Mutating a minibinder against a viral endonuclease

The target is a viral endonuclease, possibly a single domain of it: MRKEEQKMWDRLKPQMQALGVKYDRVESPATAPDFPDLAYTWGRRHGFIEMKATEIDDKGRLDLRHFTPGQRRWLRNRSPGGATWLLIRVYGPEEMWLVLKGTFAFSVADRPTLLDIEPFTYLTHKGGVTAEWLRQWLLQA

The starting binder, 80 residues long: MLANEADLERFLREIRRRLLAGGLSRKSAKKLVARTRRTLRRFDATVDGPVEVRPEVDFAAKRLSVVFPNGDAIKFPIVN

Predicted starting complex, target first:
């Protein structure tokens, strides 16, 4: 697991615990290398979250090259059957969190600007993650 | 339906008509339609086969949405 993704999880975990969300962190196994980082259950909702941490470069682009074609395919192909999400933490002076539906997993470029990604973004949050912000999307189908 | 270039242009013409009918200027409508075209062409390149979509123009929320069969949407702000 990448250091920046671990920091991302360290911020999410207390907020998910505060909501009472049941979750499992998943190390991608050899037999299912594209499986999402996080599986969760909240009430009667089940979902899967792929987590990506990045920053904006000096040309205004995110680096999402670590969001592989296999991971994209996994999220997109299962989006009809349930909640699949791409969660992006953009770290910097003011951190930003973007959440996207798995339906659009192939629509996100490898190095998009914020303007490029905006149409596919379900929710954006500036600052640290809160339980209230997670409540806005984790229960959505 | 976004199956080909003709379907895409027909879809965009309907969006333009709705934007103008709601009072958006011709300049602003042209810009938004162009952005929608570019975005949908990127989606078409990454999507397997044709998909049926519908436009939603919401002037109160200042949002144009392209809505997919499962209810998910690509969203654009309306700026006049």
């Amino acid at each position: 697991m990448r250091k920046e993704e671990q920091k991302m999880w360290d911020r999410l975990k207390p907020q998910m615990q505060a909501l009472g969300v049941k979750y499992d962190r998943v190390e991608s196994p050899a037999t299912a290398p594209d499986f999402p980082d996080l599986a969760y259950t909240w009430g009667r909702r089940h979902g899967f979250i792929e987590m990506k941490a990045t920053e904006i470069d000096d040309k205004g682009r995110l680096d999402l090259r670590h969001f592989t074609p296999g991971q994209r395919r996994w999220l997109r192909n299962r989006s009809p059957g349930g909640a699949t999400w791409l969660l992006i933490r953009v770290y910097g002076p003011e951190e930003m969190w973007l959440v996207l539906k798995g339906t659009f997993a192939f629509s996100v470029a490898d190095r998009p600007t914020l303007l490029d990604i905006e149409p596919f973004t379900y929710l954006t949050h500036k600052g640290g993650v809160t339980a209230e912000w997670l409540r806005q999307w984790l229960l959505q189908a | 339906m976004l199956a080909n270039e003709a379907d895409l242009e027909r879809f965009l013409r309907e969006i333009r008509r709705r934007l103008l009918a709601g009072g958006l200027s011709r300049k602003s409508a042209k810009k938004l339609v162009a952005r929608t075209r570019r975005t949908l062409r990127r989606f078409d390149a990454t999507v397997d086969g044709p998909v049926e979509v519908r436009p939603e123009v919401d002037f109160a929320a200042k949002r144009l949405s392209v809505v997919f069969p499962n209810g998910d949407a690509i969203k654009f702000p309306i700026v006049n």

All structures and binding outcomes here come from computer prediction, with nothing measured in an assay.

The first round makes p.Phe76Met in the binder's third strand, where the phenyl ring rests against target Pro119. The mutation is predicted to improve binding and becomes the baseline. Met76 keeps the proline contact, and binder Arg42 now also lies against target Phe120. A flexible side chain may let the surfaces settle differently, though the contacts give no firm explanation.

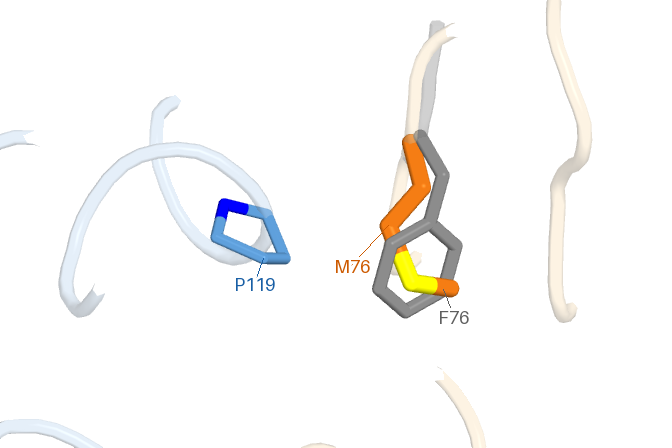
Close-up of p.Phe76Met beside target Pro119, with the old side chain in gray, the new one in orange and target residues in blue. Only one of the repeated predictions is pictured each time, with dashes for its possible hydrogen bonds; the text goes by what most predictions agree on, which may be fewer bonds.

Next is p.Thr39Ser, in the binder's second helix, where threonine touches target Pro119 and Phe120. Predicted binding is about the same, so the baseline stays. Serine, a methyl group smaller, holds only Phe120, while binder Phe43 gains a contact with target Thr103. The methyl group seems to contribute little.

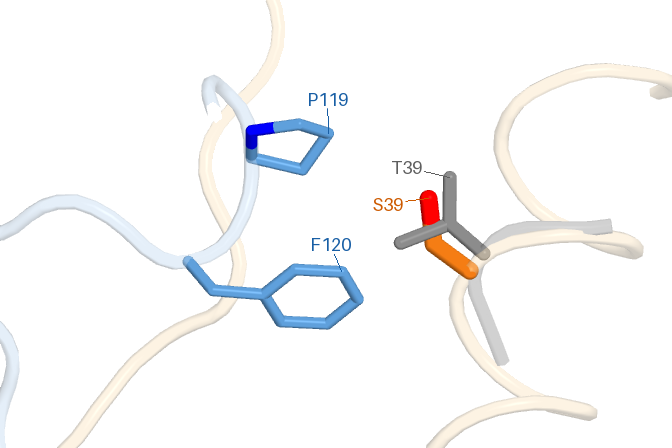
The p.Thr39Ser site with target Pro119 and Phe120.

The following round combines p.Thr46His + p.Met76Phe. In this baseline, Thr46 of the second helix has no consistent target contact, and Met76 touches target Pro119. The pair is expected to enhance affinity and is carried forward. Phe76 returns to Pro119, His46 makes no lasting contact in this model, and binder Asn70 and Asp72 lose some contacts around target Thr103 and Phe104. His46 is now the only difference from the start, so it probably accounts for the gain over that design, although these contacts do not show how.

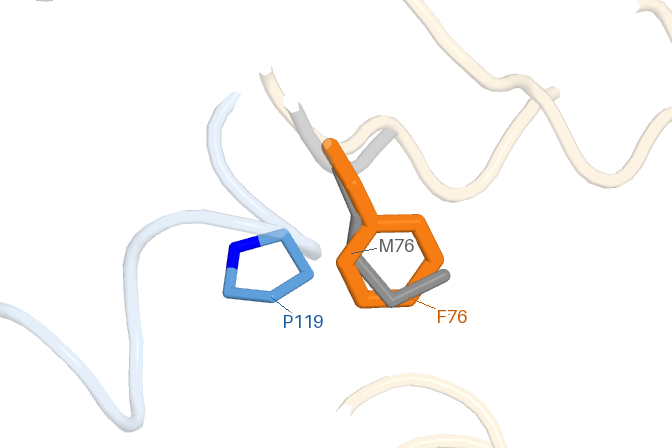
The p.Met76Phe reversion next to target Pro119.

In p.Phe43Tyr, a hydroxyl is added to a second-helix ring that sits against target Phe104. The prediction is that binding is severely impaired, and the baseline is kept. Tyr43 still touches Phe104, as binder Asp72 now does too, so no lost contact explains the drop. The hydroxyl may be crowded, or buried without a hydrogen-bonding partner.

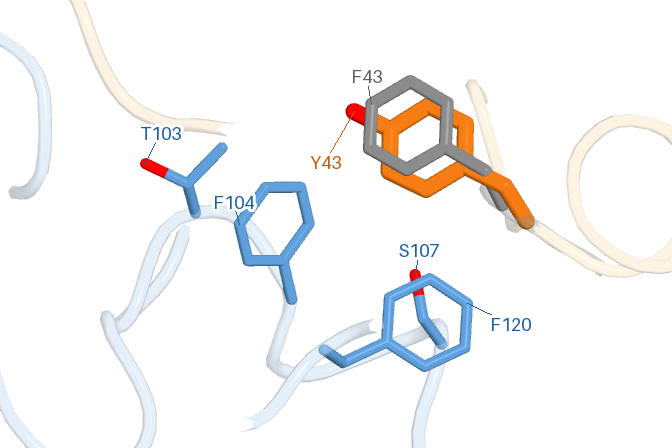
The p.Phe43Tyr site among target Thr103, Phe104, Ser107 and Phe120.

Two second-helix residues change in p.Arg35Tyr + p.Thr39Ser. Arg35 lies against target Leu115, hydrogen-bonds to its backbone and forms a salt bridge with Glu118, while Thr39 touches Pro119 and Phe120. Expected affinity hardly moves, and neither mutation is kept. Tyr35 preserves both Leu115 interactions and reaches Pro119, and Ser39 retains both of threonine's partners. Ring packing on the proline may make up for the missing salt bridge.

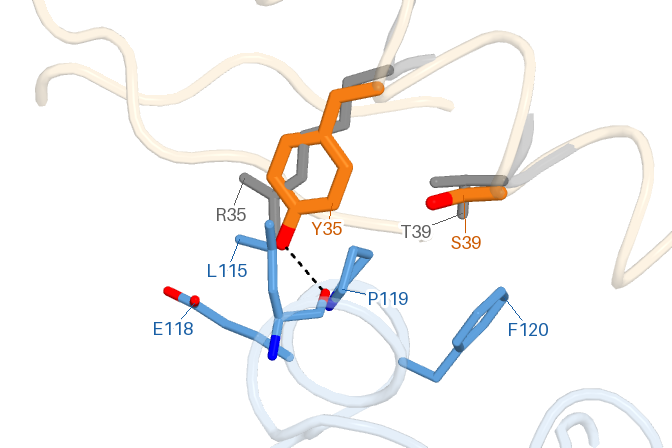
The p.Arg35Tyr + p.Thr39Ser pair with target Leu115, Glu118, Pro119 and Phe120.

Then comes p.Asp44Met, at a second-helix position with no regular contact with the target. This mutation is predicted to improve binding, and it joins the baseline. Met44 makes no regular contact either, so the interface does not explain the gain. Methionine favors helices more than aspartate does and may steady this part of the binder.

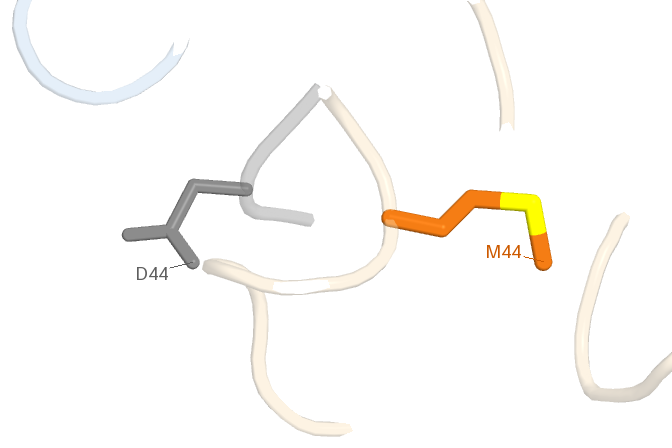
The p.Asp44Met site, with the old binder laid onto the new pose and no target residue near enough to draw.

The p.Thr39Ser mutation is tried on this baseline, where Thr39 still touches target Pro119 and Phe120. Once more, binding is predicted to be essentially unchanged, and threonine stays. Serine keeps Phe120 and lets go of Pro119, suggesting that either small residue serves here.

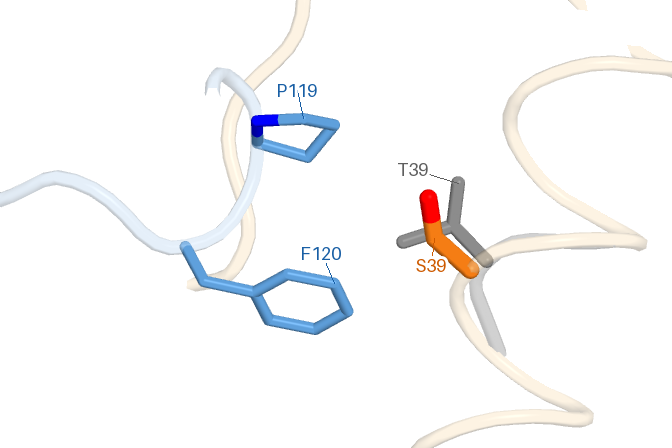
Target Pro119 and Phe120 around p.Thr39Ser.

A charge is reversed in p.Arg42Glu. This second-helix arginine hydrogen-bonds to the backbone of target Ser107 and lies along Ser107 and Ala109. The swap is expected to reduce affinity and is dropped. Glu42 keeps no stable hold on the target, probably because it is shorter and cannot donate a hydrogen bond to a backbone carbonyl.

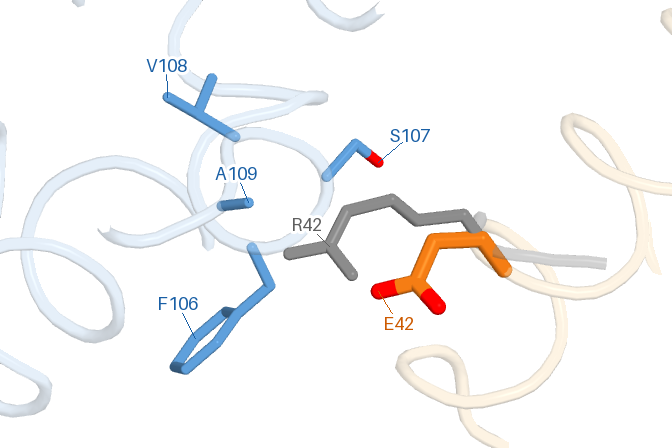
The p.Arg42Glu site beside target Phe106, Ser107, Val108 and Ala109.

The next pair is p.Arg35Tyr + p.Lys75Pro. Arg35 engages target Leu115 and Glu118, while Lys75, in the third strand, makes a backbone-to-backbone hydrogen bond with target Pro119 and another hydrogen bond to the Tyr122 backbone. A large reduction in affinity is expected, so the baseline stands. Both new residues only graze Pro119, binder Phe76 loses it, and Arg42 shifts from target Ser107 and Ala109 to Asp116. Tyr35 is tolerated in its earlier pairing, making proline the likelier cause: it has no backbone NH to donate and fits poorly in a strand.

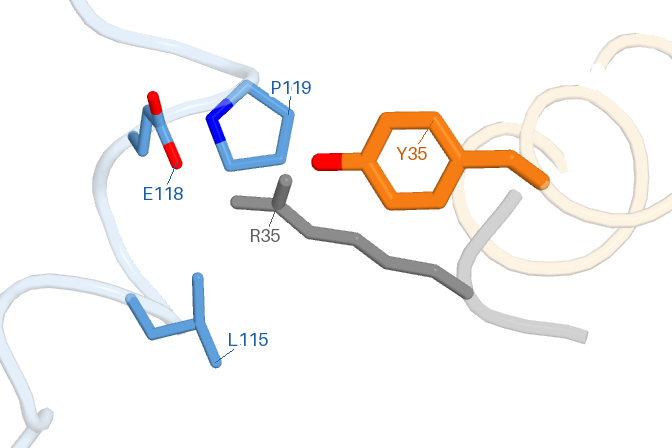
The p.Arg35Tyr mutation with target Leu115, Glu118 and Pro119.

With p.His46Trp + p.Phe76Tyr, two rings grow larger. In the current baseline, His46 touches target Phe106 and hydrogen-bonds through its backbone to target Arg76, and binder Phe76 rests on target Pro119. Together the mutations are predicted to impair binding, and they are set aside. All those contacts survive, leaving the loss unexplained. Extra bulk may fit less well, but neither mutation can be singled out.

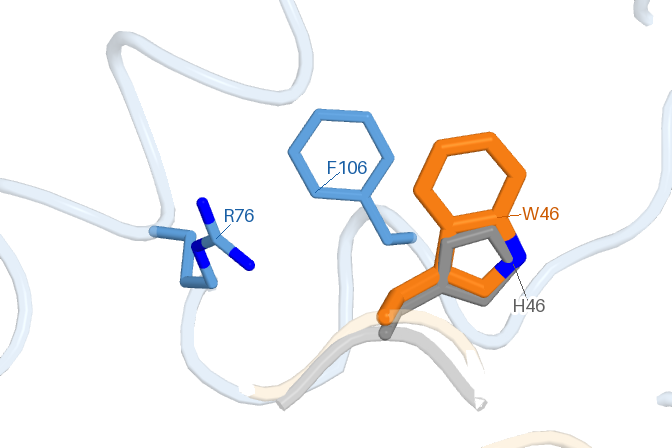
The p.His46Trp mutation near target Arg76 and Phe106.

The p.Phe43Val round puts a small branched side chain in place of the ring that meets target Phe104. Valine is expected to reduce affinity, so Phe43 remains. Val43 touches target Phe120 but no longer Phe104. It is still hydrophobic, yet probably too short to fill the space the ring occupies.

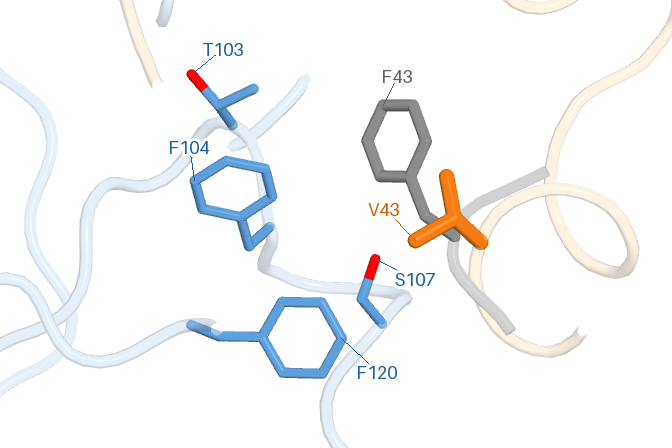
Target Thr103, Phe104, Ser107 and Phe120 around p.Phe43Val.

In p.Arg35Asn + p.Lys75Leu, the arginine that meets target Leu115 and Glu118 is replaced along with the lysine bonded to the Pro119 and Tyr122 backbones. Binding is predicted to be greatly impaired, and the pair is discarded. Asn35 loses all consistent contact. Leu75 keeps the Pro119 bond but not the Tyr122 one, and binder Arg42 again leaves target Ser107 and Ala109 for Asp116. Asparagine may be too short to reach Leu115, though the two effects cannot be separated.

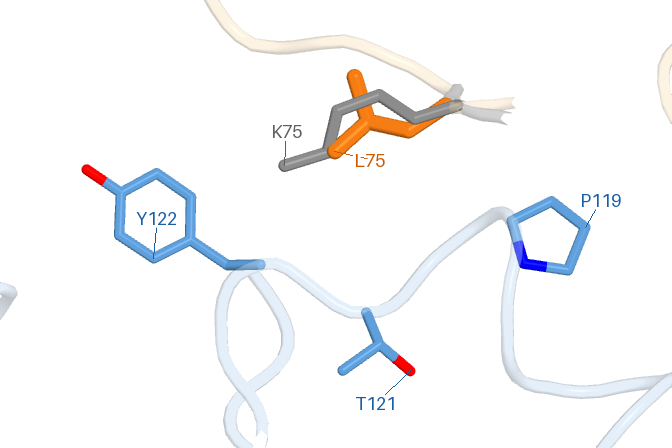
The p.Lys75Leu mutation with target Pro119, Thr121 and Tyr122.

Another pairing is p.Arg35Tyr + p.Ala73Phe. Arg35 has its Leu115 and Glu118 contacts, and Ala73, in the third strand, just brushes target Phe104 and Pro119. This combination is expected to enhance affinity and becomes the baseline. Tyr35 hydrogen-bonds to the Leu115 backbone and lies against Leu115 and Pro119, while Phe73 reaches target Tyr122. Binder Phe43 gains target Phe120, and Lys75 gives up its Tyr122 bond but packs against Pro119. The new aromatic contact with Tyr122 plausibly helps, since Tyr35 brings no gain alongside Ser39, but Phe73 is not tested alone.

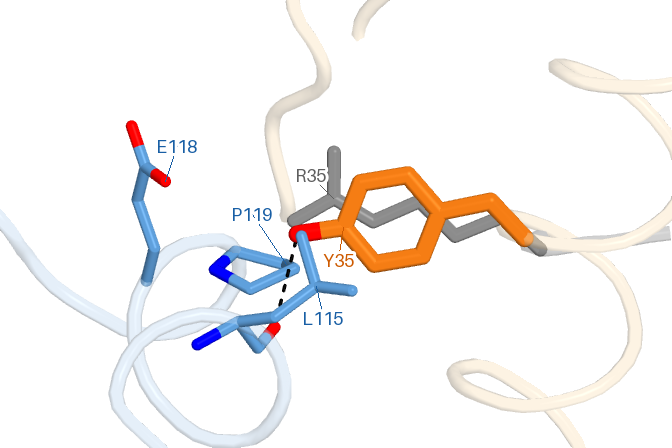
Target Leu115, Glu118 and Pro119 around p.Arg35Tyr.

The p.Asp72His mutation replaces a third-strand aspartate that forms a salt bridge with target Lys101 and a hydrogen bond with Thr103. No real change in affinity is expected, and Asp72 is retained. His72 keeps the Thr103 bond, lies against Lys101 and hydrogen-bonds to the backbone of target Ala141. These contacts may offset the lost charge pair.

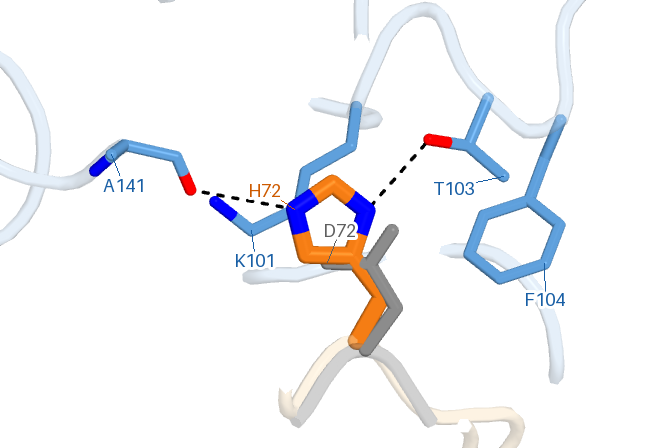
The p.Asp72His site with target Lys101, Thr103, Phe104 and Ala141.

In p.Phe43Gln, a polar amide replaces the ring that now touches both target Phe104 and Phe120. Glutamine is predicted to impair binding sharply and is not adopted. Gln43 keeps Phe104 and hydrogen-bonds to target Ser107 and the Thr103 backbone, but both it and binder Arg42 lose Phe120. The new bonds apparently cannot repay the loss of nonpolar packing between two aromatic rings.

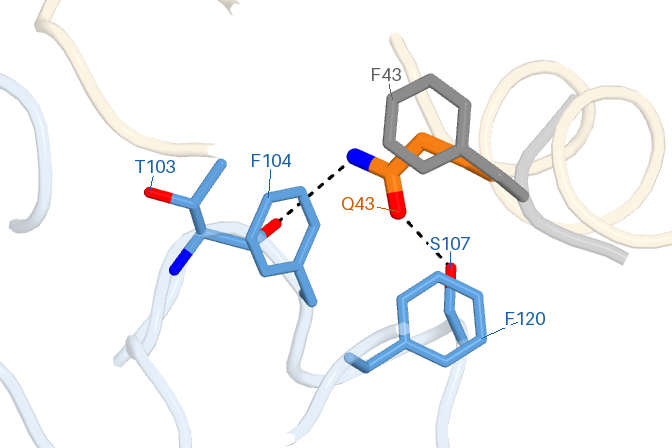
The p.Phe43Gln site amid target Thr103, Phe104, Ser107 and Phe120.

The p.Arg42Leu + p.Ile74Thr round alters both helix and strand. Arg42 lies along target Ser107, Ala109 and Phe120, and Ile74 touches Phe104, Pro119 and Phe120. Reduced affinity is expected, which leaves the baseline in place. Leu42 holds only Phe120, Thr74 keeps all three partners, and binder Phe43 loses Phe120, although Arg38 gains a salt bridge to target Asp116. Shorter reach at 42, a hydroxyl in the nonpolar patch at 74, or both could be responsible.

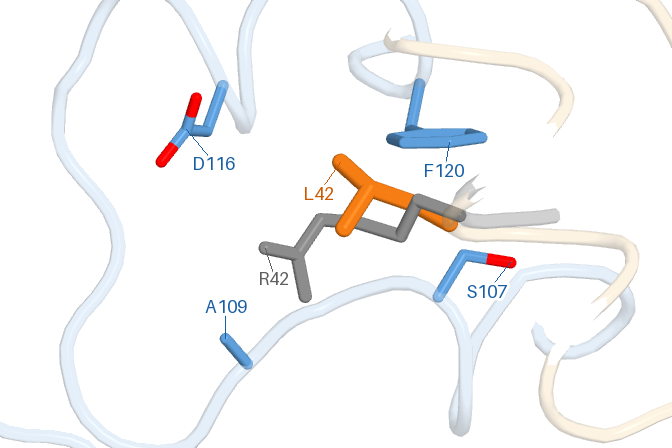
The p.Arg42Leu mutation with target Ser107, Ala109, Asp116 and Phe120.

In p.Phe43Lys + p.Asp72Gln, the ring against target Phe104 and Phe120 becomes a positive side chain, and the partner of target Lys101 and Thr103 becomes neutral. The pair is predicted to impair binding heavily and is left out. The complex cannot be modelled with confidence, so no new contacts can be assigned. A charge in the aromatic patch is the likelier cause, given the other results at 43 and the tolerance of His72, but the pair does not prove it.

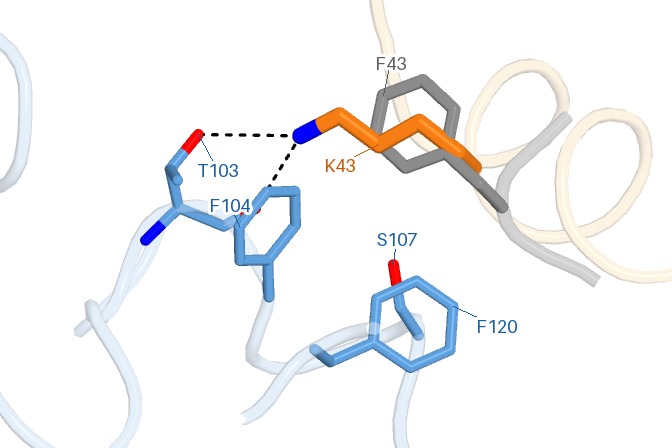
The p.Phe43Lys site with target Thr103, Phe104, Ser107 and Phe120.

The best design overall carries p.Arg35Tyr + p.Asp44Met + p.Thr46His + p.Ala73Phe. It is expected to have much higher affinity than the start, and its interface is modelled with confidence.

Its sequence: MLANEADLERFLREIRRRLLAGGLSRKSAKKLVAYTRRTLRRFMAHVDGPVEVRPEVDFAAKRLSVVFPNGDFIKFPIVN

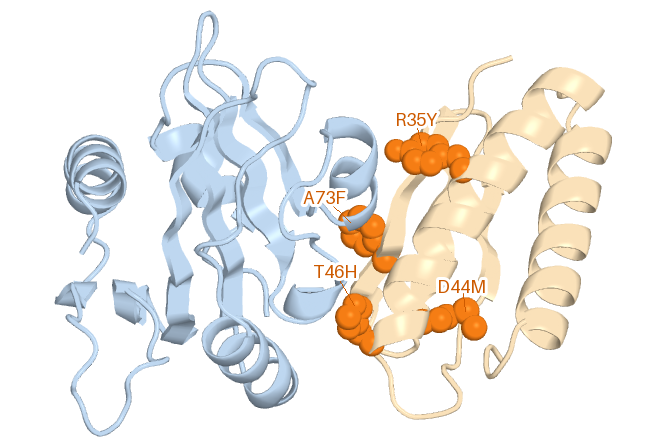
The whole final complex, with the target in pale blue, the binder in pale orange and side chains that differ from the start as orange spheres.

The predictions favor a binder that covers target Phe104, Pro119 and Phe120 with nonpolar side chains, here Phe43, Phe68, Ile74 and Phe76. Position 43 prefers phenylalanine over every smaller, polar or hydroxylated replacement tried. Position 76 accepts phenylalanine or methionine, and 39 threonine or serine.

Around that core, the models favor a long hydrogen-bond donor at binder position 35, arginine or tyrosine, to reach target Leu115, with tyrosine best when paired with Phe73 against target Tyr122. They also favor Arg42 along target Ser107 and Ala109, His46 beside target Phe106, and Met44 away from the interface. Aspartate or histidine at 72 can bond to target Thr103, and Lys75 supplies a backbone bond to target Pro119. The salt bridges to target Glu118 and Lys101 appear replaceable.

The predictions argue against replacing Phe43 or putting glutamate at 42. On the weaker evidence of paired mutations, they also disfavor proline at 75, Asn35 with Leu75, Leu42 with Thr74, and Trp46 with Tyr76.